Mutating a helical minibinder against a thioredoxin

The target is thioredoxin from Sporolactobacillus laevolacticus: MKAIETTEQFQQLISSPKTIMVKFETNWCPDCKRLNMYIDDIIKDFDFEWYSNDRDQFPKLGEDYQVLGIPSLLAFKNGEKIAHLRADDQTPDDIRAYLNTIEA

The starting binder is a 78-residue minibinder: NHNSISAARARRMARALRRLLRDLYRELRREGVSLERTIDVLFEAFMAFAAQYSNEEKQVLYIEYKAFERRERAKYNQ

Predicted starting complex, target first:
């Protein structure tokens, strides 16, 4: 999963007419580490492009999109947030259900 | 090792965070702010408080923050 390196890159990516998935996280959070143990096995079954965003490195991005828990899984299309899951207390089945609701 | 968190330091950090969260929670609830909005504000306060600490220390603080959040949500839903 590719990491967001600049806020300019983020803005360009989310302007895509196709759905872009962004995982907002930190490298120290226990809930983020737990999600990362299994999320790759889940996302391989879906046709989304995925990026990770370090909420510590880019706190304004987290604030602007109301990322009020970590990890969080946000979907963007045409420059707009179209879906939002706070994933700190979700099961793998909950994550799959969420992804099934999102248009590719 | 000297760079590891001592038990005394961990306890002091946890107490400081709990006091911050409790004081802020009480103030917002007294002012009529909804539970969900109050918890949103607590998350931002936690992130701002934690920013000055190491990654290892942030983990300790996160555990305390989540315990506080879970307790407050549990009380509200009863």
């Amino acid at each position: 999963m590719k990491a967001i390196e600049t806020t300019e890159q983020f803005q360009q990516l989310i302007s895509s007419p196709k759905t872009i998935m962004v995982k907002f996280e930190t490298n120290w959070c226990p809930d983020c580490k737990r999600l990362n143990m299994y999320i790759d096995d889940i996302i391989k079954d879906f046709d989304f492009e995925w990026y990770s965003n370090d909420r510590d490195q880019f706190p304004k991005l987290g604030e602007d999109y109301q990322v009020l828990g970590i990890p969080s899984l946000l979907a963007f299309k045409n420059g707009e947030k179209i879906a939002h899951l706070r994933a700190d207390d979700q099961t793998p089945d909950d994550i799959r259900a969420y992804l099934n609701t999102i248009e590719a | 090792n000297h760079n590891s968190i001592s038990a005394a330091r961990a306890r002091r950090m946890a107490r400081a965070l709990r006091r911050l969260l409790r004081d802020l929670y009480r103030e917002l609830r007294r002012e009529g702010v909804s539970l969900e909005r109050t918890i949103d504000v607590l998350f931002e306060a936690f992130m701002a408080f934690a920013a000055q600490y190491s990654n290892e220390e942030k983990q300790v603080l996160y555990i305390e923050y989540k315990a506080f959040e879970r307790r407050e949500r549990a009380k509200y839903n009863q």

The site centers on the target's Trp28 and Cys29, in a loop, and Pro30 and Asp31, in the adjoining helix. Nearby lie a loop segment from Val67 to Ile70 and the charged residues Arg55, Asp56, Arg86 and Asp88. The binder faced this surface with its second and third helices.

All structures and outcomes here were computed by predicting the complex and rating its interface, and none was measured. Every mutation was made in the binder, and each design was built from and compared with the parent, meaning the best design up to that point.

1. The first design changed phenylalanine 43 to tyrosine, tyrosine 62 to glutamate and glutamate 69 to isoleucine. Phe43 had packed against the target's Arg55, Leu68, Gly69 and Ile70, and Glu69 had formed a salt bridge with target Arg86. Tyr62 had lain along target residues 28 to 31, hydrogen bonding to Asp31 and the backbone of Ile70. Predicted affinity fell sharply, and no reliable binding pose emerged. Replacing a ring with a carboxylate beside the target's Asp31 was one plausible cause.

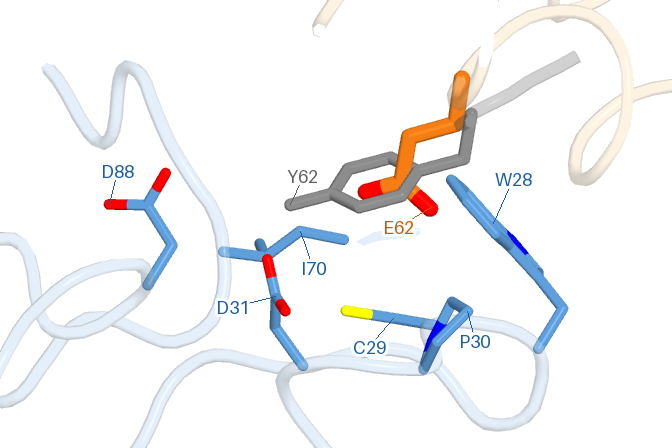
Tyrosine 62 to glutamate near target Trp28, Pro30, Asp31 and Ile70, with the old side chain gray, the new one orange and target residues blue. These views use one predicted model apiece and draw its polar contacts as dashes; the discussion ignores those that don't recur across predictions.

2. Here tyrosine 62 went to phenylalanine, removing its hydroxyl, and arginine 70, which only grazed target Asp89, went to lysine. The design ranked much lower. Phe62 still packed on the target's Trp28, Cys29, Pro30 and Ile70, but both hydrogen bonds were gone, and Lys70 made no lasting contact. This suggested that a ring alone was insufficient at position 62, although the second mutation may have contributed.

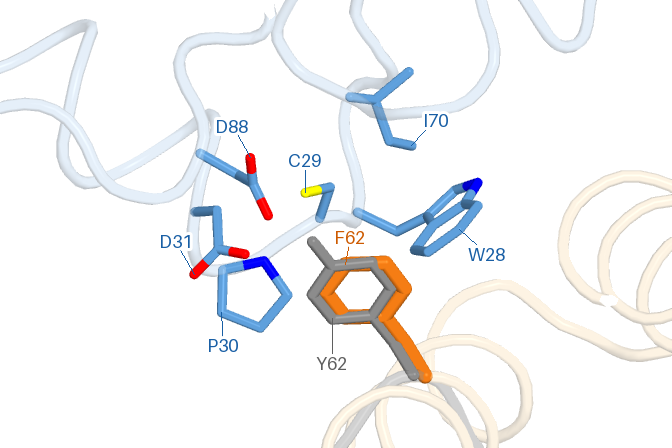
Tyrosine 62 to phenylalanine, with target Trp28, Pro30, Asp31 and Ile70.

3. Two charges were reversed, lysine 58 to glutamate and arginine 73 to glutamate. Lys58 had rested on target Trp28 and paired with Asp56, while Arg73 sat near the like-charged target Arg86. The combination was computed to be very unfavorable, and the binder could not be placed with confidence. Any relief near Arg86 was probably outweighed by turning the salt bridge to Asp56 into a repulsion.

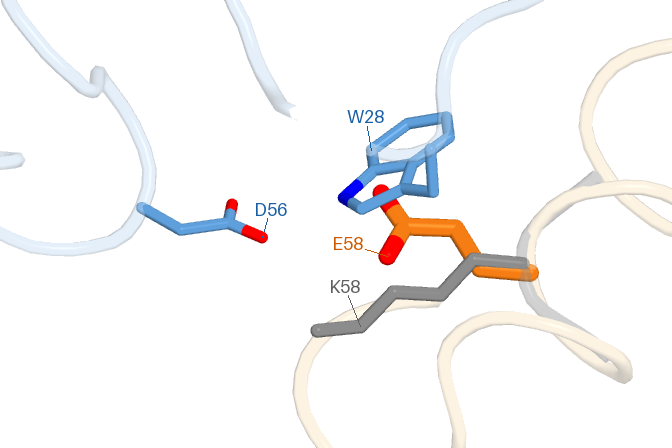
Lysine 58 to glutamate, overlaid on the parent's pose beside target Trp28 and Asp56.

4. Tyrosine 62 to leucine was paired with glutamate 69 to lysine. The old residues had supplied the hydrogen bonds to target Asp31 and Ile70 and the salt bridge to target Arg86. The modelled interaction got far weaker, with no dependable pose. Leucine has no hydroxyl, and a lysine would bring positive charge toward Arg86, so either mutation could have been responsible.

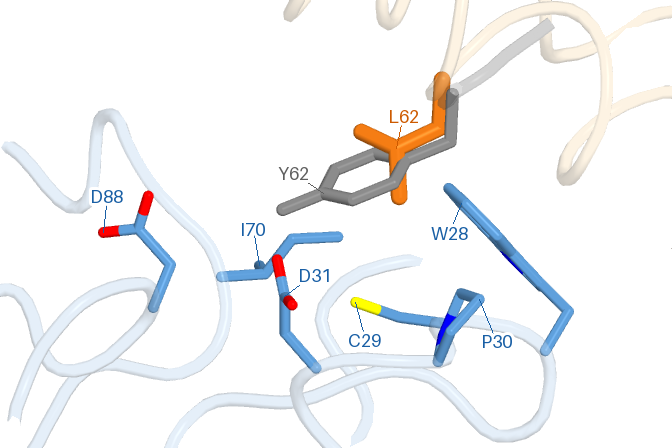
Tyrosine 62 to leucine among target Trp28, Pro30, Asp31 and Ile70.

5. This design combined phenylalanine 43 to tryptophan, glutamine 59 to leucine and tyrosine 62 to isoleucine. Phe43 had covered the target's Leu68 loop, while Gln59 and Tyr62 both touched target Trp28. The set was predicted to be severely damaging and left the pose uncertain. Tryptophan may have been too bulky for the loop, but the loss of the tyrosine offered an equally good explanation.

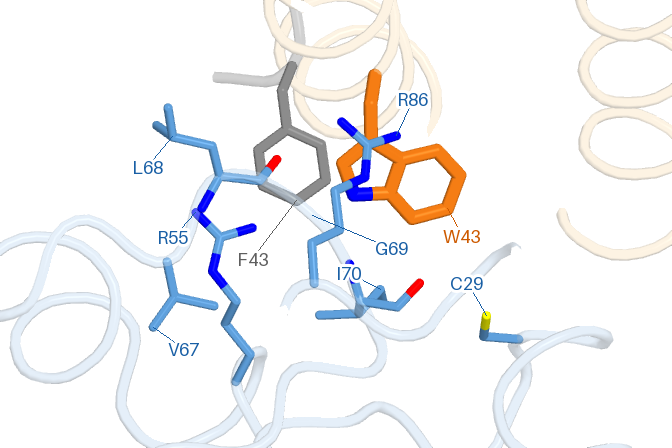
Phenylalanine 43 to tryptophan, with target Arg55, Leu68, Gly69 and Ile70.

6. Phenylalanine 43 to tyrosine returned, alongside glutamate 44 to phenylalanine and lysine 66 to serine. Like Phe43, Glu44 had touched target Leu68, and it also paired with target Arg55 while lying near Glu63. Lys66 had paired with target Asp88. Predicted affinity dropped steeply, and no convincing complex formed in the model. Giving up two salt bridges while enlarging two neighboring side chains may have been too much at once.

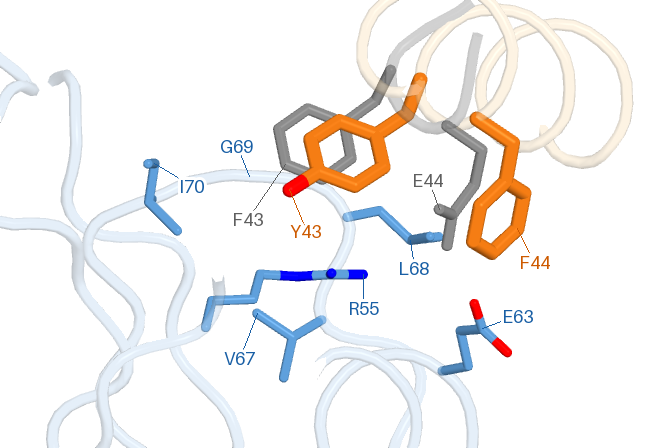
Phenylalanine 43 to tyrosine and glutamate 44 to phenylalanine, near target Arg55, Glu63 and Leu68.

7. Next came phenylalanine 43 to methionine, at the target's Leu68 loop, and asparagine 55 to histidine. The binder's Asn55 had hydrogen bonded to target Asn27 and leaned on Trp28. This design ranked far below the parent and had no trustworthy pose. Methionine is hydrophobic but flexible, and perhaps could not reproduce the flat face of the ring. The histidine's share was unknown.

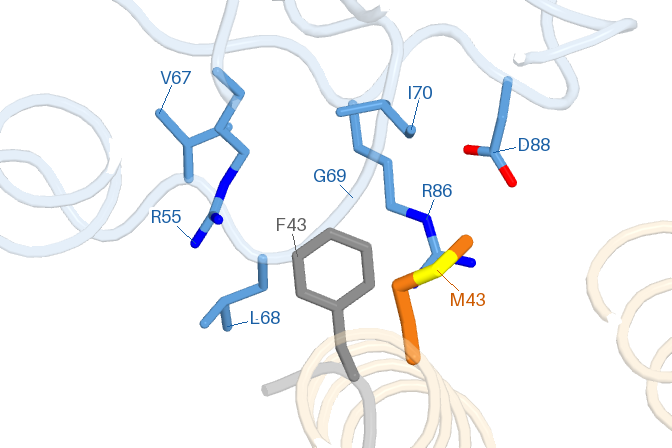
Phenylalanine 43 to methionine beside target Arg55, Leu68, Gly69 and Ile70.

8. Phenylalanine 43 to alanine removed the ring from the target's Leu68 loop, and lysine 66 to methionine removed the charge that paired with target Asp88. Together they were computed to be strongly unfavorable. No pose was reliable enough to inspect, but alanine would be expected to leave a gap, and methionine cannot form a salt bridge.

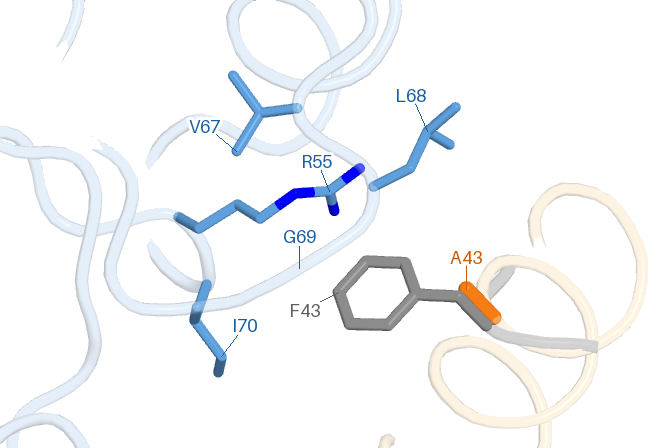
Phenylalanine 43 to alanine, overlaid on the parent's pose with target Arg55, Leu68, Gly69 and Ile70.

9. The mutations were methionine 47 to glycine and asparagine 55 to isoleucine. Met47 had only brushed the target's Arg55 and Asp56, whereas Asn55 contacted target Asn27 and Trp28. The modelled interaction weakened greatly, and the binder found no clear placement. Glycine may have loosened the second helix, or the branched isoleucine may have fitted poorly beside Trp28.

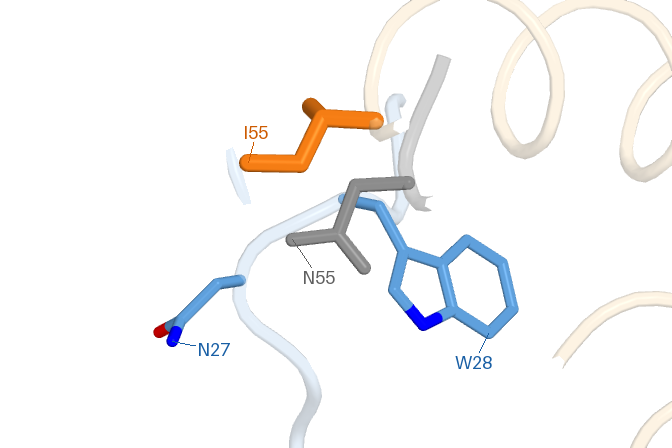
Asparagine 55 to isoleucine next to target Asn27 and Trp28.

10. This design carried lysine 58 to alanine, glutamine 59 to lysine and arginine 70 to glutamine. Lys58 and Gln59 had both touched target Trp28, with Lys58 also reaching Asp56, and Arg70 had been at the fringe of the site. Predicted affinity fell a long way. Ala58 stayed against Trp28, Lys59 packed on target Pro30 instead, and Gln70 had no steady partner. As in design 3, losing the salt bridge to Asp56 was a likely contributor.

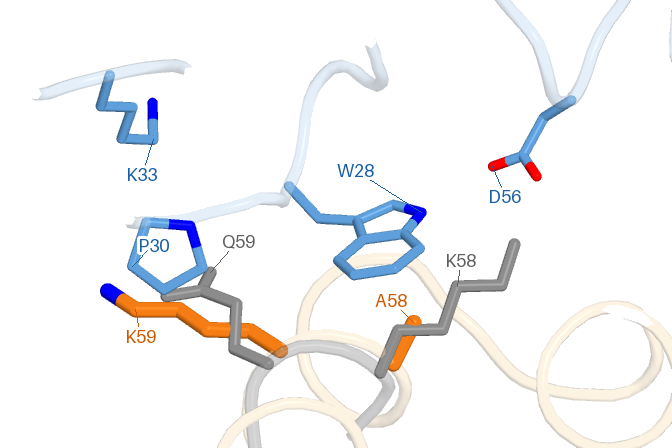
Glutamine 59 to lysine and lysine 58 to alanine, with target Trp28, Pro30, Lys33 and Asp56.

11. Aspartate 40, which touched target Leu68, went to phenylalanine, and tyrosine 62, which spanned target residues 28 to 31, went to valine. The pair was predicted to be highly damaging. Phe40 reached the target's Glu63, Gln66 and Leu68, and neighboring contacts shifted, but Val62 kept only Trp28. The added packing apparently could not replace the tyrosine's reach and hydrogen bonds.

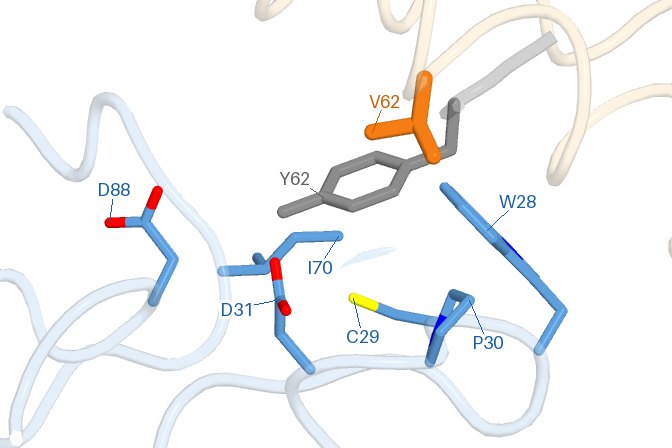
Tyrosine 62 to valine, with target Trp28, Pro30, Asp31 and Ile70.

12. Asparagine 55 to aspartate was combined with glutamine 59 to alanine. Both old residues had touched target Trp28, and Asn55 had hydrogen bonded to target Asn27. Predicted affinity rose, and this design became the parent. The binder's Asp55 stayed on Trp28 but lost the hydrogen bond and sat near the like-charged target Asp56, so its contacts did not explain the gain. Ala59 packed on target Pro30. A small, helix-favoring residue may have let the helix settle closer there, though neither mutation was tested alone.

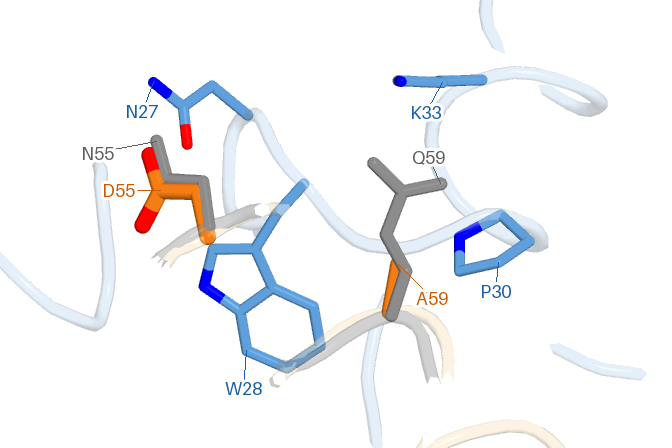
Asparagine 55 to aspartate and glutamine 59 to alanine, near target Asn27, Trp28, Pro30 and Lys33.

13. The new parent received lysine 58 to leucine, tyrosine 62 to valine and arginine 70 to lysine. Lys58 and Tyr62 had still held their polar links to target Asp56, Asp31 and Ile70, while Arg70 had no regular contact. The design ranked much lower and lacked a credible pose. Hydrophobic replacements could supply neither the salt bridge nor the hydrogen bonds, which probably accounted for the drop.

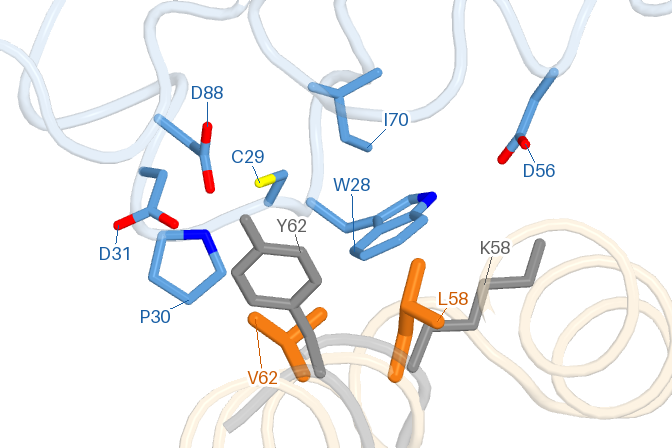
Tyrosine 62 to valine and lysine 58 to leucine, overlaid on the parent's pose with target Trp28, Asp31, Asp56 and Ile70.

14. In the first helix, aspartate 23 to arginine and glutamate 27 to arginine reversed two charges that had no steady contact with the target. Both were predicted to be tolerated, with essentially no change, and the parent was kept. The arginines did not engage the target either, presumably lying too far away to matter.

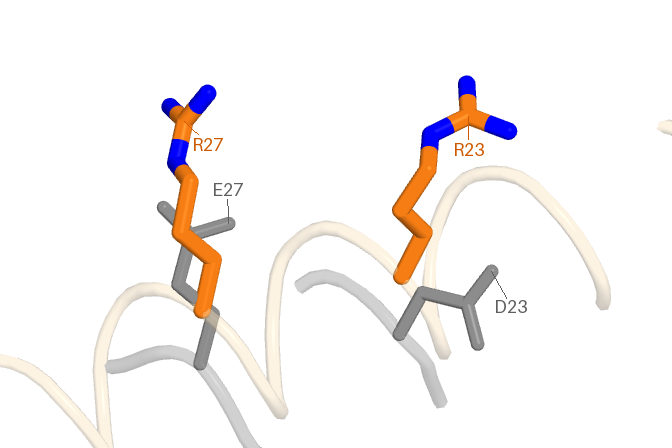
Aspartate 23 to arginine and glutamate 27 to arginine, with no target residue close enough to draw.

15. This design made asparagine 3 to proline, leucine 20 to histidine and alanine 59 to serine. Only Ala59 had touched the target, at Pro30. It ranked about level with the parent and was not carried forward. Ser59 hydrogen bonded to the backbone of target Trp28, and the binder's Asp55 gained a hydrogen bond to target Asn27, while Pro3 and His20 stayed clear. The new bonds may simply have offset the lost packing on Pro30.

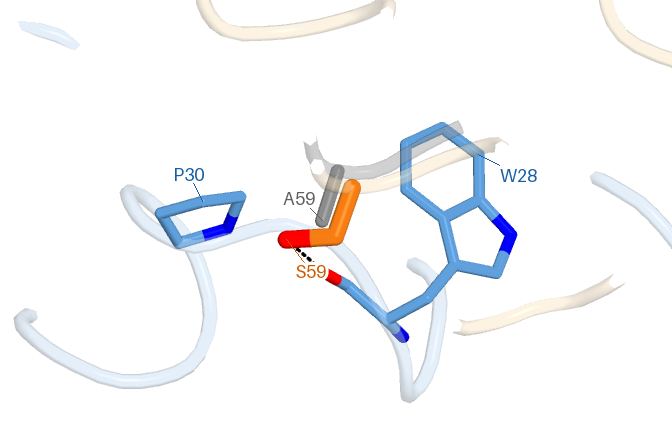
Alanine 59 to serine beside target Trp28 and Pro30.

16. Alanine 7 to proline, isoleucine 39 to methionine and glutamate 44 to leucine came together. Ala7 had been off the interface, and Ile39 had just skimmed target Arg86. Glu44 had touched target Leu68, between an attraction to Arg55 and a repulsion from Glu63. The modelled interaction got stronger, making this the new parent. Leu44 kept the Leu68 contact without either charge interaction, and Pro7 and Met39 made no steady contacts. Pairing leucine with leucine and easing the repulsion may have been worth more than the salt bridge, although the mutation was not isolated. Phenylalanine here had been part of a much weaker prediction in design 6, so hydrophobicity alone was no guarantee.

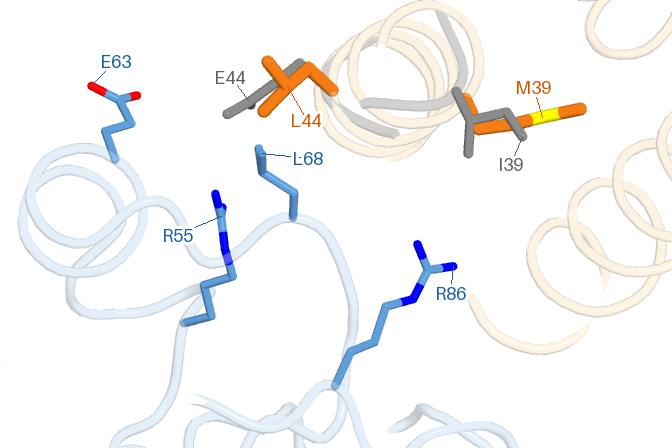
Glutamate 44 to leucine and isoleucine 39 to methionine, with target Arg55, Glu63, Leu68 and Arg86.

17. Glutamate 31 to glutamine and glutamate 56 to asparagine neutralized two binder residues without regular target contacts. Predicted affinity held about steady, and the parent stayed. Neither amide found a partner on the target, suggesting that these charges had little part in the interface.

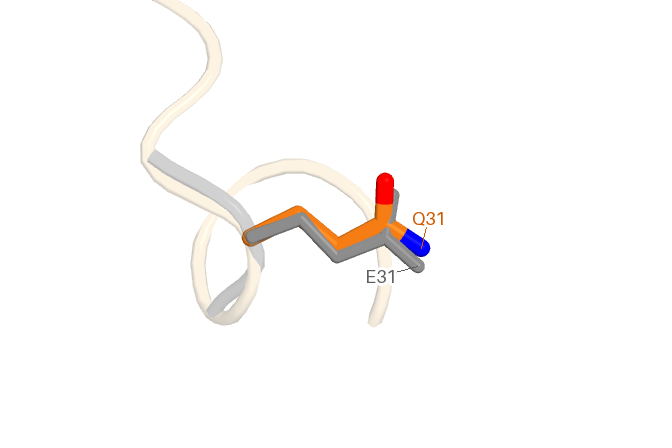
Glutamate 31 to glutamine, with no target residue in drawing range.

18. Histidine 2 to asparagine, in the N-terminal loop, accompanied glutamate 72 to glutamine, in the third helix. Neither old residue had consistently touched the target. The pair was computed to be roughly neutral and was not kept. Both replacements also stayed off the interface, which likely explained the flat result.

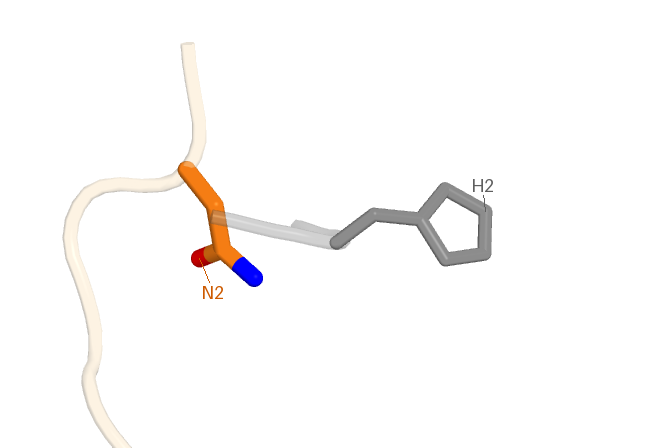
Histidine 2 to asparagine, with the old binder overlaid on the new pose and no target residue near enough to show.

19. Alanine 48 to arginine and glutamine 52 to proline altered two second-helix positions with no stable target contacts. The modelled interaction was essentially unchanged, and the parent remained. Neither new residue engaged the target. Proline often disrupts helices, but this one, near the helix's end, may have left the binding face undisturbed.

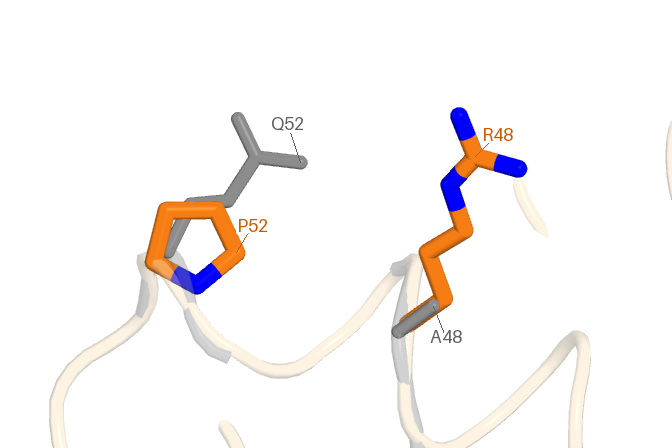
Alanine 48 to arginine and glutamine 52 to proline, with no target residue close enough to draw.

The best design overall was design 16: NHNSISPARARRMARALRRLLRDLYRELRREGVSLERTMDVLFLAFMAFAAQYSDEEKAVLYIEYKAFERRERAKYNQ

It ranked far higher than the start and had a confidently predicted interface. It inherited asparagine 55 to aspartate and glutamine 59 to alanine from design 12, and added alanine 7 to proline, isoleucine 39 to methionine and glutamate 44 to leucine.

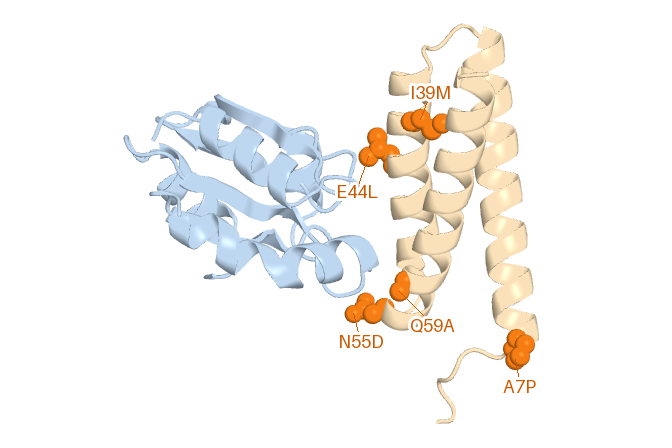
The whole final complex, with the target pale blue, the binder pale orange and side chains that differ from the start as orange spheres.

For this target, the predictions favor a binder that surrounds Trp28 and covers the Leu68 loop. In the best design, the binder's Phe46, Met47, Asp55, Lys58 and Tyr62 all packed on that tryptophan, while Asp40, Phe43 and Leu44 met the loop.

The predictions favor tyrosine at binder position 62, with a ring for packing and a hydroxyl for target Asp31 and the Ile70 backbone. They also favor phenylalanine at 43, and lysines at 58 and 66 to pair with target Asp56 and Asp88. Every design that replaced one of these four ranked far lower, though always with other mutations present. Around that core, the preferred combination had leucine at 44, aspartate at 55 and a small residue, alanine or serine, at 59.

The changes to avoid are those that remove the tyrosine's hydroxyl, reshape the ring at 43 or strip the lysines of their charge. The substitutions confined to positions away from the interface made little predicted difference.